The starting design is a 74-residue minibinder with three helices, which sits against the strands and loops of its target, a DUF3224 domain-containing protein from Sphaerotilaceae. Nothing here is measured: every structure and every effect on binding is a prediction.

Starting design: GYEFNFGVFFAWFRVALQVLKEEGVEVEPDLLKKILEFIAENLPEPGKNVDVSEASQKEYKKLKKFVKKWKKSQ

Target: MSQAPHAGTAAPQRCSGAFKVSIQAPQMMPSPDGGPPQARRSLEKQYEGGLQGRSLGEMLAAGHPQQGEAAYVALESFQGTLQGRAGGFALAHLGLMHAGRQDLRIALVPGSGTGALQGITGELTLRIEGGVHHYELVYTLPAAVDATPH

Computed backbone of the complex, before any changes:
């Protein structure tokens, strides 16, 4: 009987870098009468540093950002390399603006890894320094499994 | 109505929060309102693709000047 290898989880790893982002012209989104306004925009990113590659995605937002009360969600699909490993993954965003604060979570979509990135999990954070957008990705990849049941 | 550029707004609000942190300024309702108005007045035209990364450094400088002036007026 042959056994397929299965992966364990290695310790978390980190990488960082910067990205360029362009946001496409807005697409109209209707709201029901009396509902808050909402909008949709496509986005494109070019990642540099520990991630090297391109992503395409969609952003949906609702609320009154001029009043500091809004939210957005996004999905983006990345293809490129992670510290030299070729593959892709998706990221999911939830951003909230409320009472002078912004809460942002960006997570790797479970099961979205491709190529050498299959099984990747993790979260991405953003930092601004001098107006430059930096990211840190904290991630895990499956460890190789060399056990063969006998 | 007229649509804000939500994506750029979120990015520039993030820049503004960083500026406030660097200047040691706590967010109060009056200041928050002025910052949000400043961001809205400085958004790129909504009908165009926006290279947020190139514009962000200019907006950082503008926001830093704005916050410093506000500090001195207090």
């Amino acid at each position: 009987m042959s056994q397929a290898p299965h992966a364990g989880t290695a310790a978390p790893q980190r990488c960082s870098g910067a990205f360029k982002v362009s946001i496409q012209a807005p697409q109209m989104m209707p709201s029901p009468d009396g509902g808050p306004p909402q909008a949709r925009r496509s986005l494109e990113k070019q990642y540099e540093g520990g991630l090297q590659g391109r992503s395409l995605g969609e952003m949906l937002a609702a609320g009154h950002p001029q009043q500091g009360e809004a939210a957005y969600v996004a999905l983006e699909s990345f293809q490129g390399t992670l510290q030299g490993r070729a593959g892709g993954f998706a990221l999911a965003h939830l951003g909230l603006m409320h009472a002078g604060r912004q809460d942002l979570r960006i997570a790797l979509v479970p099961g979205s890894g491709t190529g050498a990135l299959q099984g990747i999990t993790g979260e991405l954070t953003l930092r601004i320094e001098g107006g430059v957008h930096h990211y840190e990705l904290v991630y895990t990849l499956p460890a190789a499994v060399d056990a063969t049941p006998h | 109505g007229y649509e804000f550029n939500f994506g750029v707004f979120f990015a520039w609000f993030r820049v503004a929060l960083q500026v406030l942190k660097e200047e040691g300024v706590e967010v109060e309702p009056d200041l928050l309102k002025k910052i949000l108005e400043f961001i809205a007045e400085n958004l790129p035209e909504p009908g165009k693709n926006v290279d947020v990364s190139e514009a962000s450094q200019k907006e950082y400088k503008k926001l830093k000047k704005f916050v410093k002036k506000w500090k001195k007026s207090q």

The binder's first helix lays Phe6, Phe9, Phe10 and Phe13 across a target surface that includes Pro65, Tyr72 and Met97. Its second helix rests against target Gly100 and the stretch from Gln66 to Gly68. Binder Val50 and Val52 pair, backbone to backbone, with target Ile23 and Val21, and the third helix continues past target Gly131.

Each variant is built on the working design, the best so far, and compared with it.

## Variant 1: positions 5 and 10

Is predicted binding up, down or flat with Asn5→Glu/Phe10→Tyr?

Result: Flat, so the starting design stays.

Binder Glu5 turns a hydrogen bond with target Arg41 into a salt bridge. In the first helix, Tyr10 adds a hydrogen bond to the backbone of target Asp103 but gives up target Ala70 and Ala71. The polar gains may simply offset the lost packing.

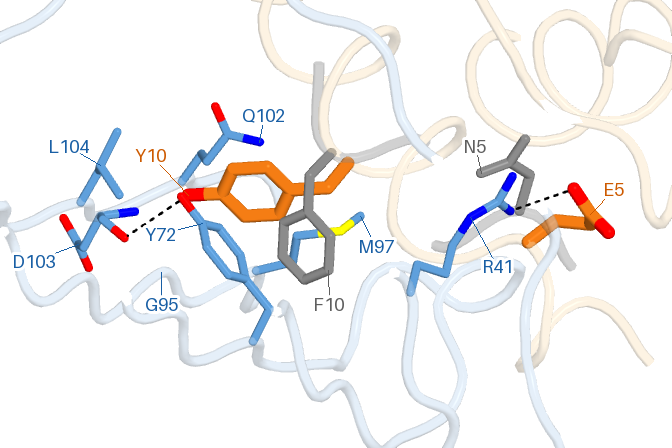
Asn5→Glu/Phe10→Tyr near target Arg41, Tyr72 and Asp103, with old side chains gray, new ones orange and target residues blue. In every panel, a dashed line is a polar contact in that particular model; the discussion ignores those that don't recur across predictions.

## Variant 2: positions 9 and 32

What is Phe9→His/Leu32→Arg likely to do to binding?

Result: Likely diminish it, by a large predicted margin.

Binder His9 keeps target Pro65 and Gln66 but loses Met97. On the second helix, Arg32 still meets target Gly100 and adds a hydrogen bond to the backbone of Ala99. Both replacements put polar groups where hydrophobic ones were, and burying them may cost more than that bond returns.

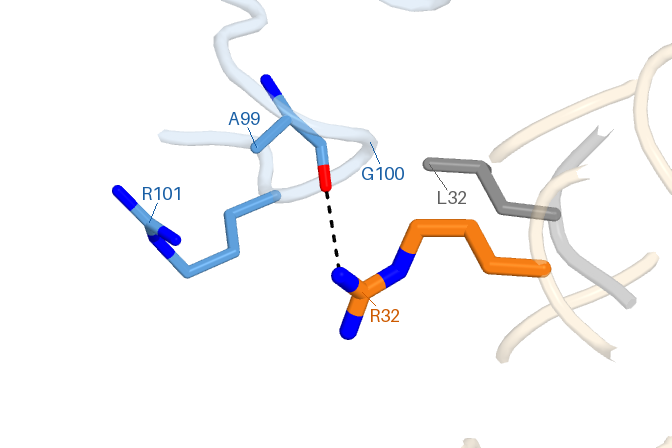
Leu32→Arg beside target Ala99, Gly100 and Arg101.

## Variant 3: positions 9, 15 and 52

Does Phe9→Leu/Val15→Arg/Val52→Ile help or hurt modelled binding?

Result: It hurts.

Binder Leu9 holds only target Pro65, letting go of Gln66 and Met97. Further along that helix, Arg15 gains a hydrogen bond to the backbone of target Gly131, while binder Ser56 loses its own. Binder Ile52 reproduces valine's contacts, so the thinner packing at position 9 is a plausible cause.

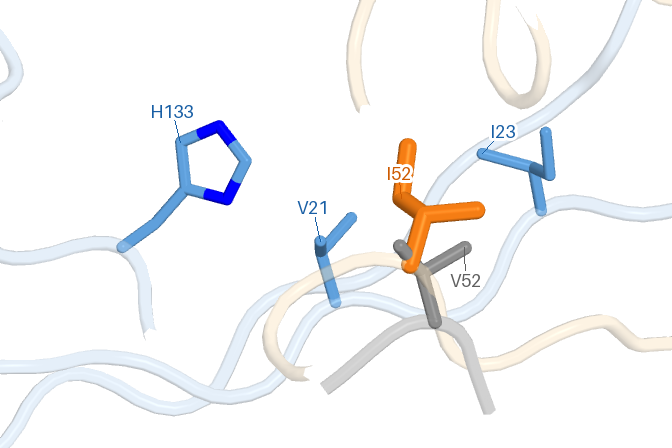
Val52→Ile with target Val21, Ile23 and His133.

## Variant 4: positions 4, 48 and 50

Does Phe4→Tyr/Lys48→Arg/Val50→Glu leave binding unchanged?

Result: No, predicted binding goes down.

All three sit in binder loops. Tyr4 finds target Met28 and Pro37, whereas phenylalanine only grazed the surface, and binder position 48 stays peripheral. Binder Glu50, however, loses the backbone pairing with target Ile23, which may outweigh the new packing.

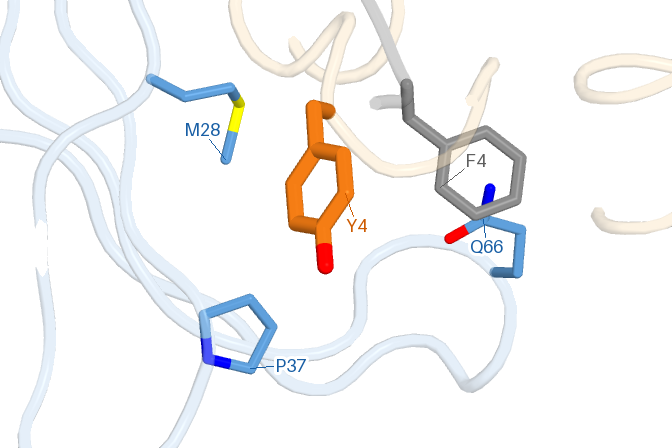
Phe4→Tyr with target Met28, Pro37 and Gln66.

## Variant 5: positions 9 and 36

Better, worse or a tie: how is Phe9→Leu/Leu36→Ile predicted to bind?

Result: Worse.

Binder Leu9 again loses target Gln66 and Met97. On the second helix, Ile36 keeps target Gln66 and Gln67 but drops Gly68. Both new side chains are hydrophobic, which suggests that this patch also cares about reach and shape.

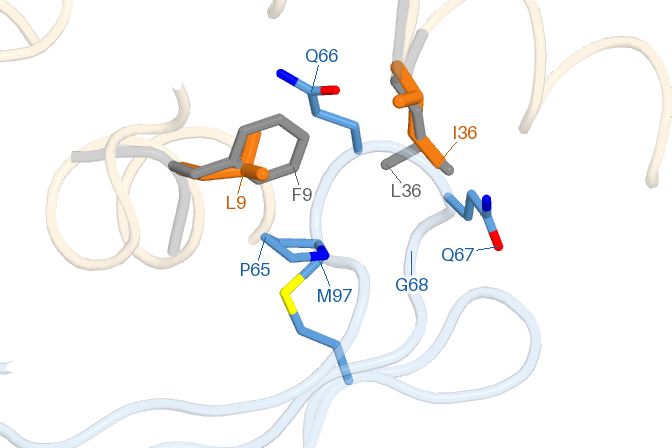
Phe9→Leu/Leu36→Ile with target Pro65 through Gly68, and Met97.

## Variant 6: positions 36 and 46

With Leu36→His/Pro46→Gln, does computed binding go up, go down or stay flat?

Result: Down.

Binder Leu36 nestles against target Gln66, Gln67 and Gly68, but histidine only skims them. Binder loop position 46 makes little contact as either residue. The looser fit at 36 could explain the decline, as could freeing a loop that proline had stiffened.

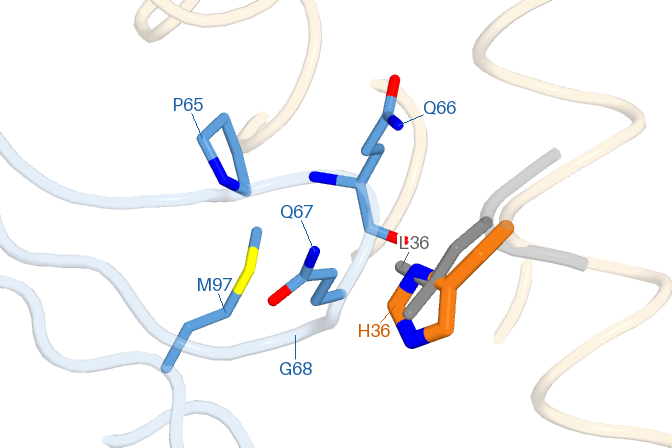
Leu36→His near target Gln66, Gln67 and Gly68.

## Variant 7: positions 9 and 60

What should we expect Phe9→Leu/Tyr60→Thr to do to binding?

Result: It is expected to diminish it.

Binder Leu9 once more retains just target Pro65. On the third helix, Tyr60 covers target Gly130 and Gly131, while threonine scarcely reaches the latter. Glycines expose backbone that a flat ring can lie against, so both lost rings may matter.

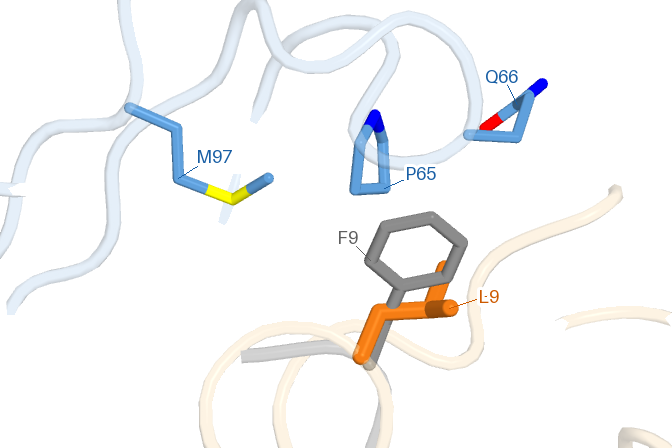
Phe9→Leu with target Pro65, Gln66 and Met97.

## Variant 8: positions 6, 14 and 46

Is predicted binding helped or hurt by Phe6→Tyr/Arg14→Val/Pro46→Phe?

Result: Hurt.

Binder Tyr6 trades contact with target Ala39 for a hydrogen bond to the backbone of target Gly63. Binder Val14 loses arginine's hydrogen bond to target Gln102, and the loop's new Phe46 finds no lasting partner. The unchanged binder Phe10 also loses target Ala70, Ala71 and its backbone bond to Gln102, hinting that the first helix sits differently.

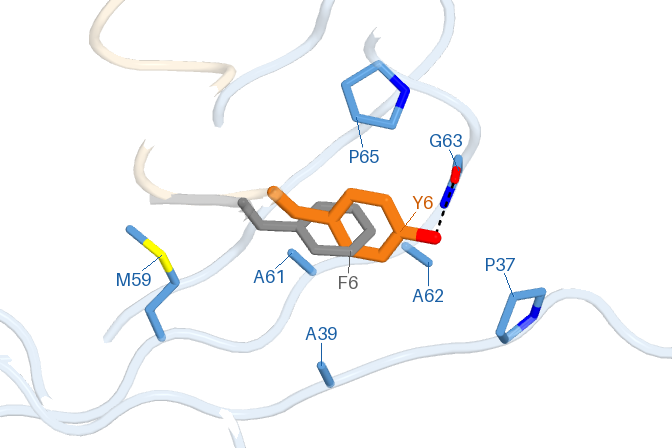
Phe6→Tyr among target Ala39, Ala61, Gly63 and Pro65.

## Variant 9: positions 10, 52 and 53

Does binding stay the same with Phe10→Tyr/Val52→Leu/Ser53→Gly?

Result: No, modelled binding falls.

Binder Tyr10 makes the same contacts as in the tied variant 1, which points suspicion at the third helix. There, Leu52 loses its backbone pairing with target Val21 and its contact with Ile23. Binder Gly53 surrenders serine's hold on target Lys20 and Val21, and glycine's flexibility may also loosen the helix.

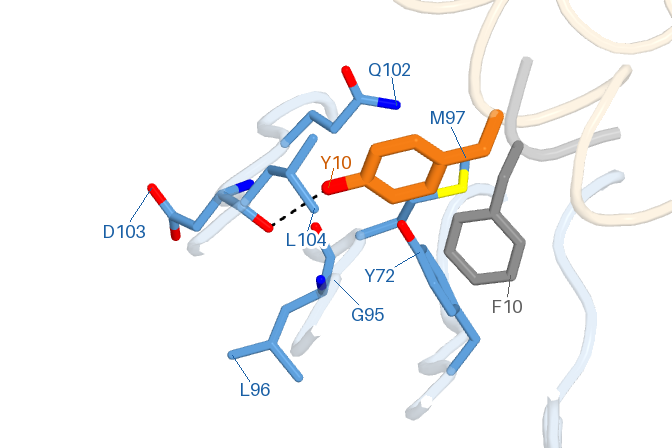
Phe10→Tyr with target Tyr72, Met97, Gln102 and Asp103.

## Variant 10: positions 4 and 56

Which tag fits the predicted binding of Phe4→Val/Ser56→Thr: better, worse or tie?

Result: Better. This becomes the working design.

Binder Phe4 only brushed the target, whereas the smaller valine settles against target Pro65 and Gln66. On the third helix, Thr56 exchanges serine's hydrogen bond to the backbone of target Gly131 for packing against Gly131 and His133, plausibly through its extra methyl group. Either closer fit could account for the gain.

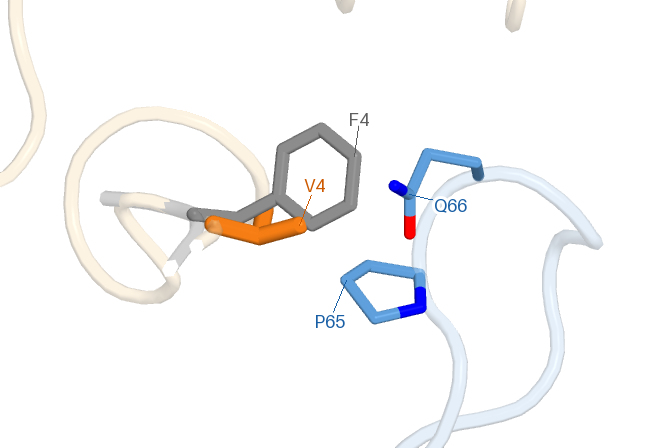
Phe4→Val beside target Pro65 and Gln66.

## Variant 11: positions 4, 18 and 57

Up, down or flat: where does Val4→His/Gln18→Glu/Gln57→Glu take predicted binding?

Result: Flat, and the working design stays.

Binder Glu57 keeps its packing and adds a salt bridge to target Lys20. Meanwhile, binder His4 leaves target Pro65 and Gln66 for Pro26 and Arg41, and binder Glu18 eases away from target Ile128. Gains and losses may cancel.

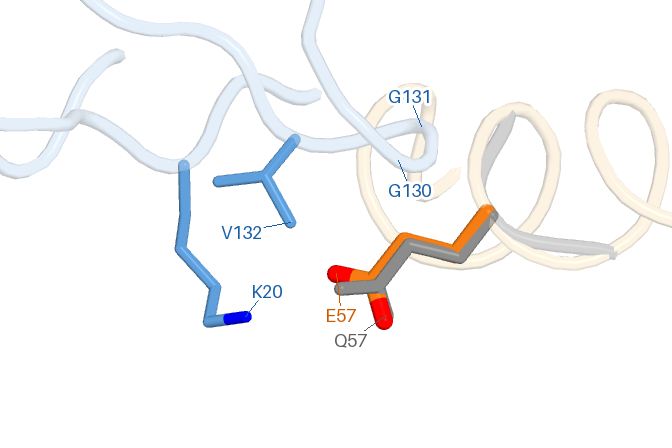
Gln57→Glu with target Lys20, Gly131 and Val132.

## Variant 12: positions 5 and 56

What is the likely effect of Asn5→Thr/Thr56→Gln on binding?

Result: It is predicted to weaken it.

Binder Thr5 loses asparagine's hydrogen bond to target Arg41, and its neighbour Val4 slips off target Pro65. Binder Gln56 gains a hydrogen bond to target His133 but leaves Gly131. The new bond apparently cannot make up for the losses at the two sites.

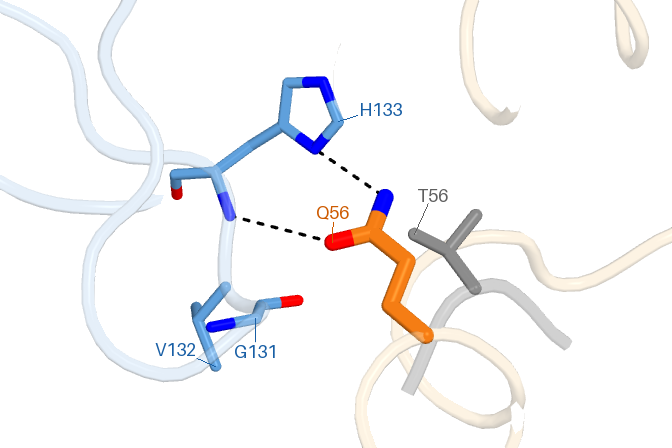
Thr56→Gln with target Gly131, Val132 and His133.

## Variant 13: positions 4, 5 and 13

Is Val4→Thr/Asn5→Leu/Phe13→Met expected to help or hurt binding?

Result: To hurt it.

Binder Thr4, similar to valine in shape but polar, bonds to target Arg41 through its backbone yet stops packing against Pro65 and Gln66. Binder Leu5 swaps its Arg41 hydrogen bond for contact with target Gln66. Binder Met13 keeps target Met97 and Gly100 but loses Gln102. Any of these losses could contribute.

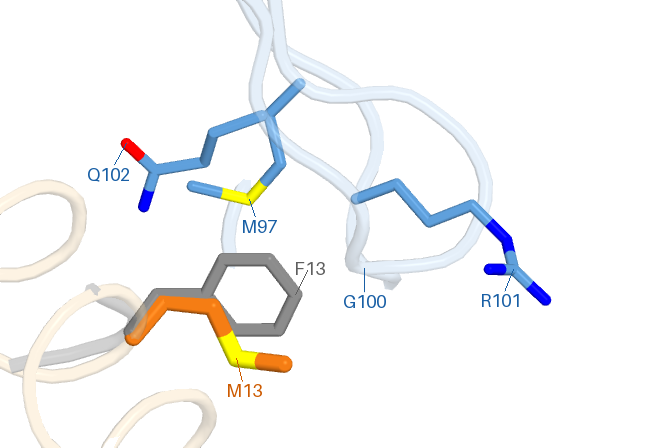
Phe13→Met near target Met97, Gly100 and Gln102.

## Variant 14: positions 7, 13 and 52

Is binding unchanged by Gly7→Ala/Phe13→Ala/Val52→Ala?

Result: No, computed binding drops.

In the first helix, Ala7 reaches target Ile23 and Met59, which glycine hardly met. Binder Ala52 keeps its backbone pairing but loses target Ser22. Binder Ala13 gives up most of the ring's contact with target Met97, Gly100 and Gln102, probably the greater cost.

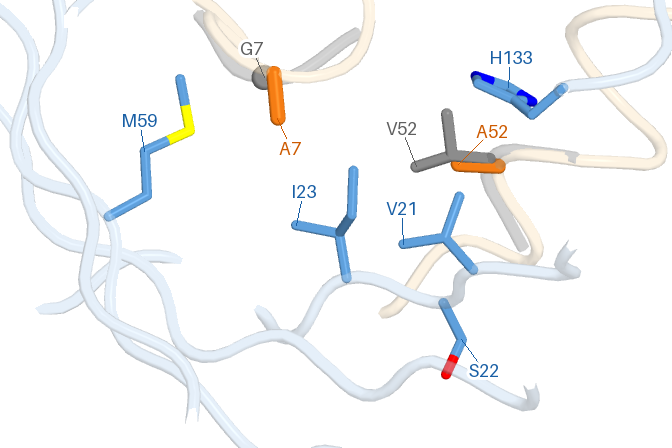
Gly7→Ala/Val52→Ala with target Val21, Ser22, Ile23 and Met59.

## Variant 15: positions 14, 18 and 47

Is Arg14→Ala/Gln18→Glu/Gly47→Asn better, worse or tied in predicted binding?

Result: Better. All three replacements join the working design.

Binder Ala14 loses the hydrogen bond to target Gln102, and both it and Glu18 largely release target Ile128. Binder Asn47, in a loop, stays as marginal as glycine. These contacts do not explain the gain. Binder Phe10 does pick up target Gly95 and Leu96, so the benefit may be indirect.

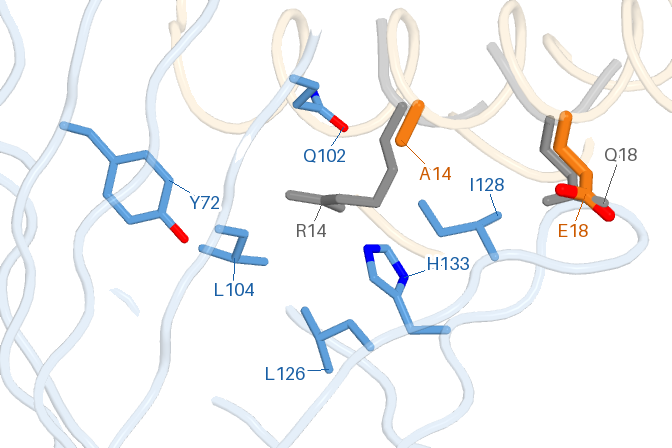
Arg14→Ala/Gln18→Glu near target Gln102, Leu126 and Ile128.

## Variant 16: positions 27, 45 and 57

Does Val27→Leu/Glu45→Asp/Gln57→Glu send modelled binding up or down, or leave it flat?

Result: Up, and the replacements are kept.

In a binder loop, the longer Leu27 reaches target Gly100, where valine had no stable contact. Binder position 45 remains off the interface. Binder Glu57 lies against target Gly131 and Val132 as glutamine did, without the salt bridge of variant 11. Added packing may be responsible, including binder Ala40, Val50 and Thr56 against target Gln66, Ile23 and His133, respectively.

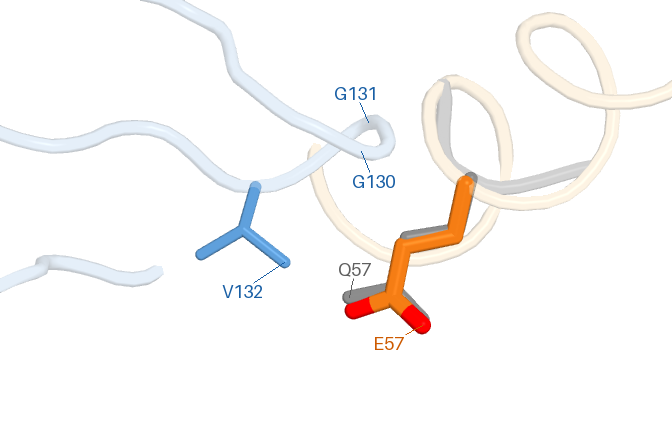
Gln57→Glu beside target Gly130, Gly131 and Val132.

## What this target wants

Variant 16 is the best overall, with a confidently modelled interface and far better predicted binding than the start. It carries Phe4→Val/Arg14→Ala/Gln18→Glu/Val27→Leu/Glu45→Asp/Gly47→Asn/Ser56→Thr/Gln57→Glu.

Final design: GYEVNFGVFFAWFAVALEVLKEEGVELEPDLLKKILEFIAENLPDPNKNVDVSEATEKEYKKLKKFVKKWKKSQ

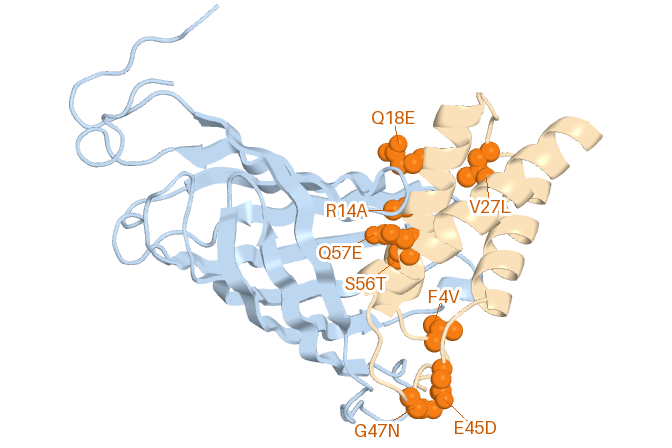
The whole final complex, with the target pale blue, the binder pale orange and side chains that differ from the start as orange spheres.

Because replacements always come in groups, lessons about single positions are inferences. The predictions favor an aromatic face on the first helix, with binder Phe6, Phe9, Phe10 and Phe13 covering the target around Pro65, Tyr72 and Met97. Every variant that replaces Phe6, Phe9 or Phe13 fares worse, while tyrosine appears tolerable at position 10.

They also favor intact backbone pairing of binder Val50 and Val52 with target Ile23 and Val21, supported by binder Ser53. Around these anchors, fit seems to count: compact Val4 and Thr56, leucines at binder positions 27, 32 and 36, and the ring of Tyr60 over the target's glycines. Binder position 14 can be as small as alanine.

The predictions argue against shrinking the central rings, putting polar residues in place of the second helix's contact leucines, or disturbing the backbone pairing. New salt bridges appear only in ties, so the favored binder for this target puts close, mostly hydrophobic packing ahead of extra polar bonds.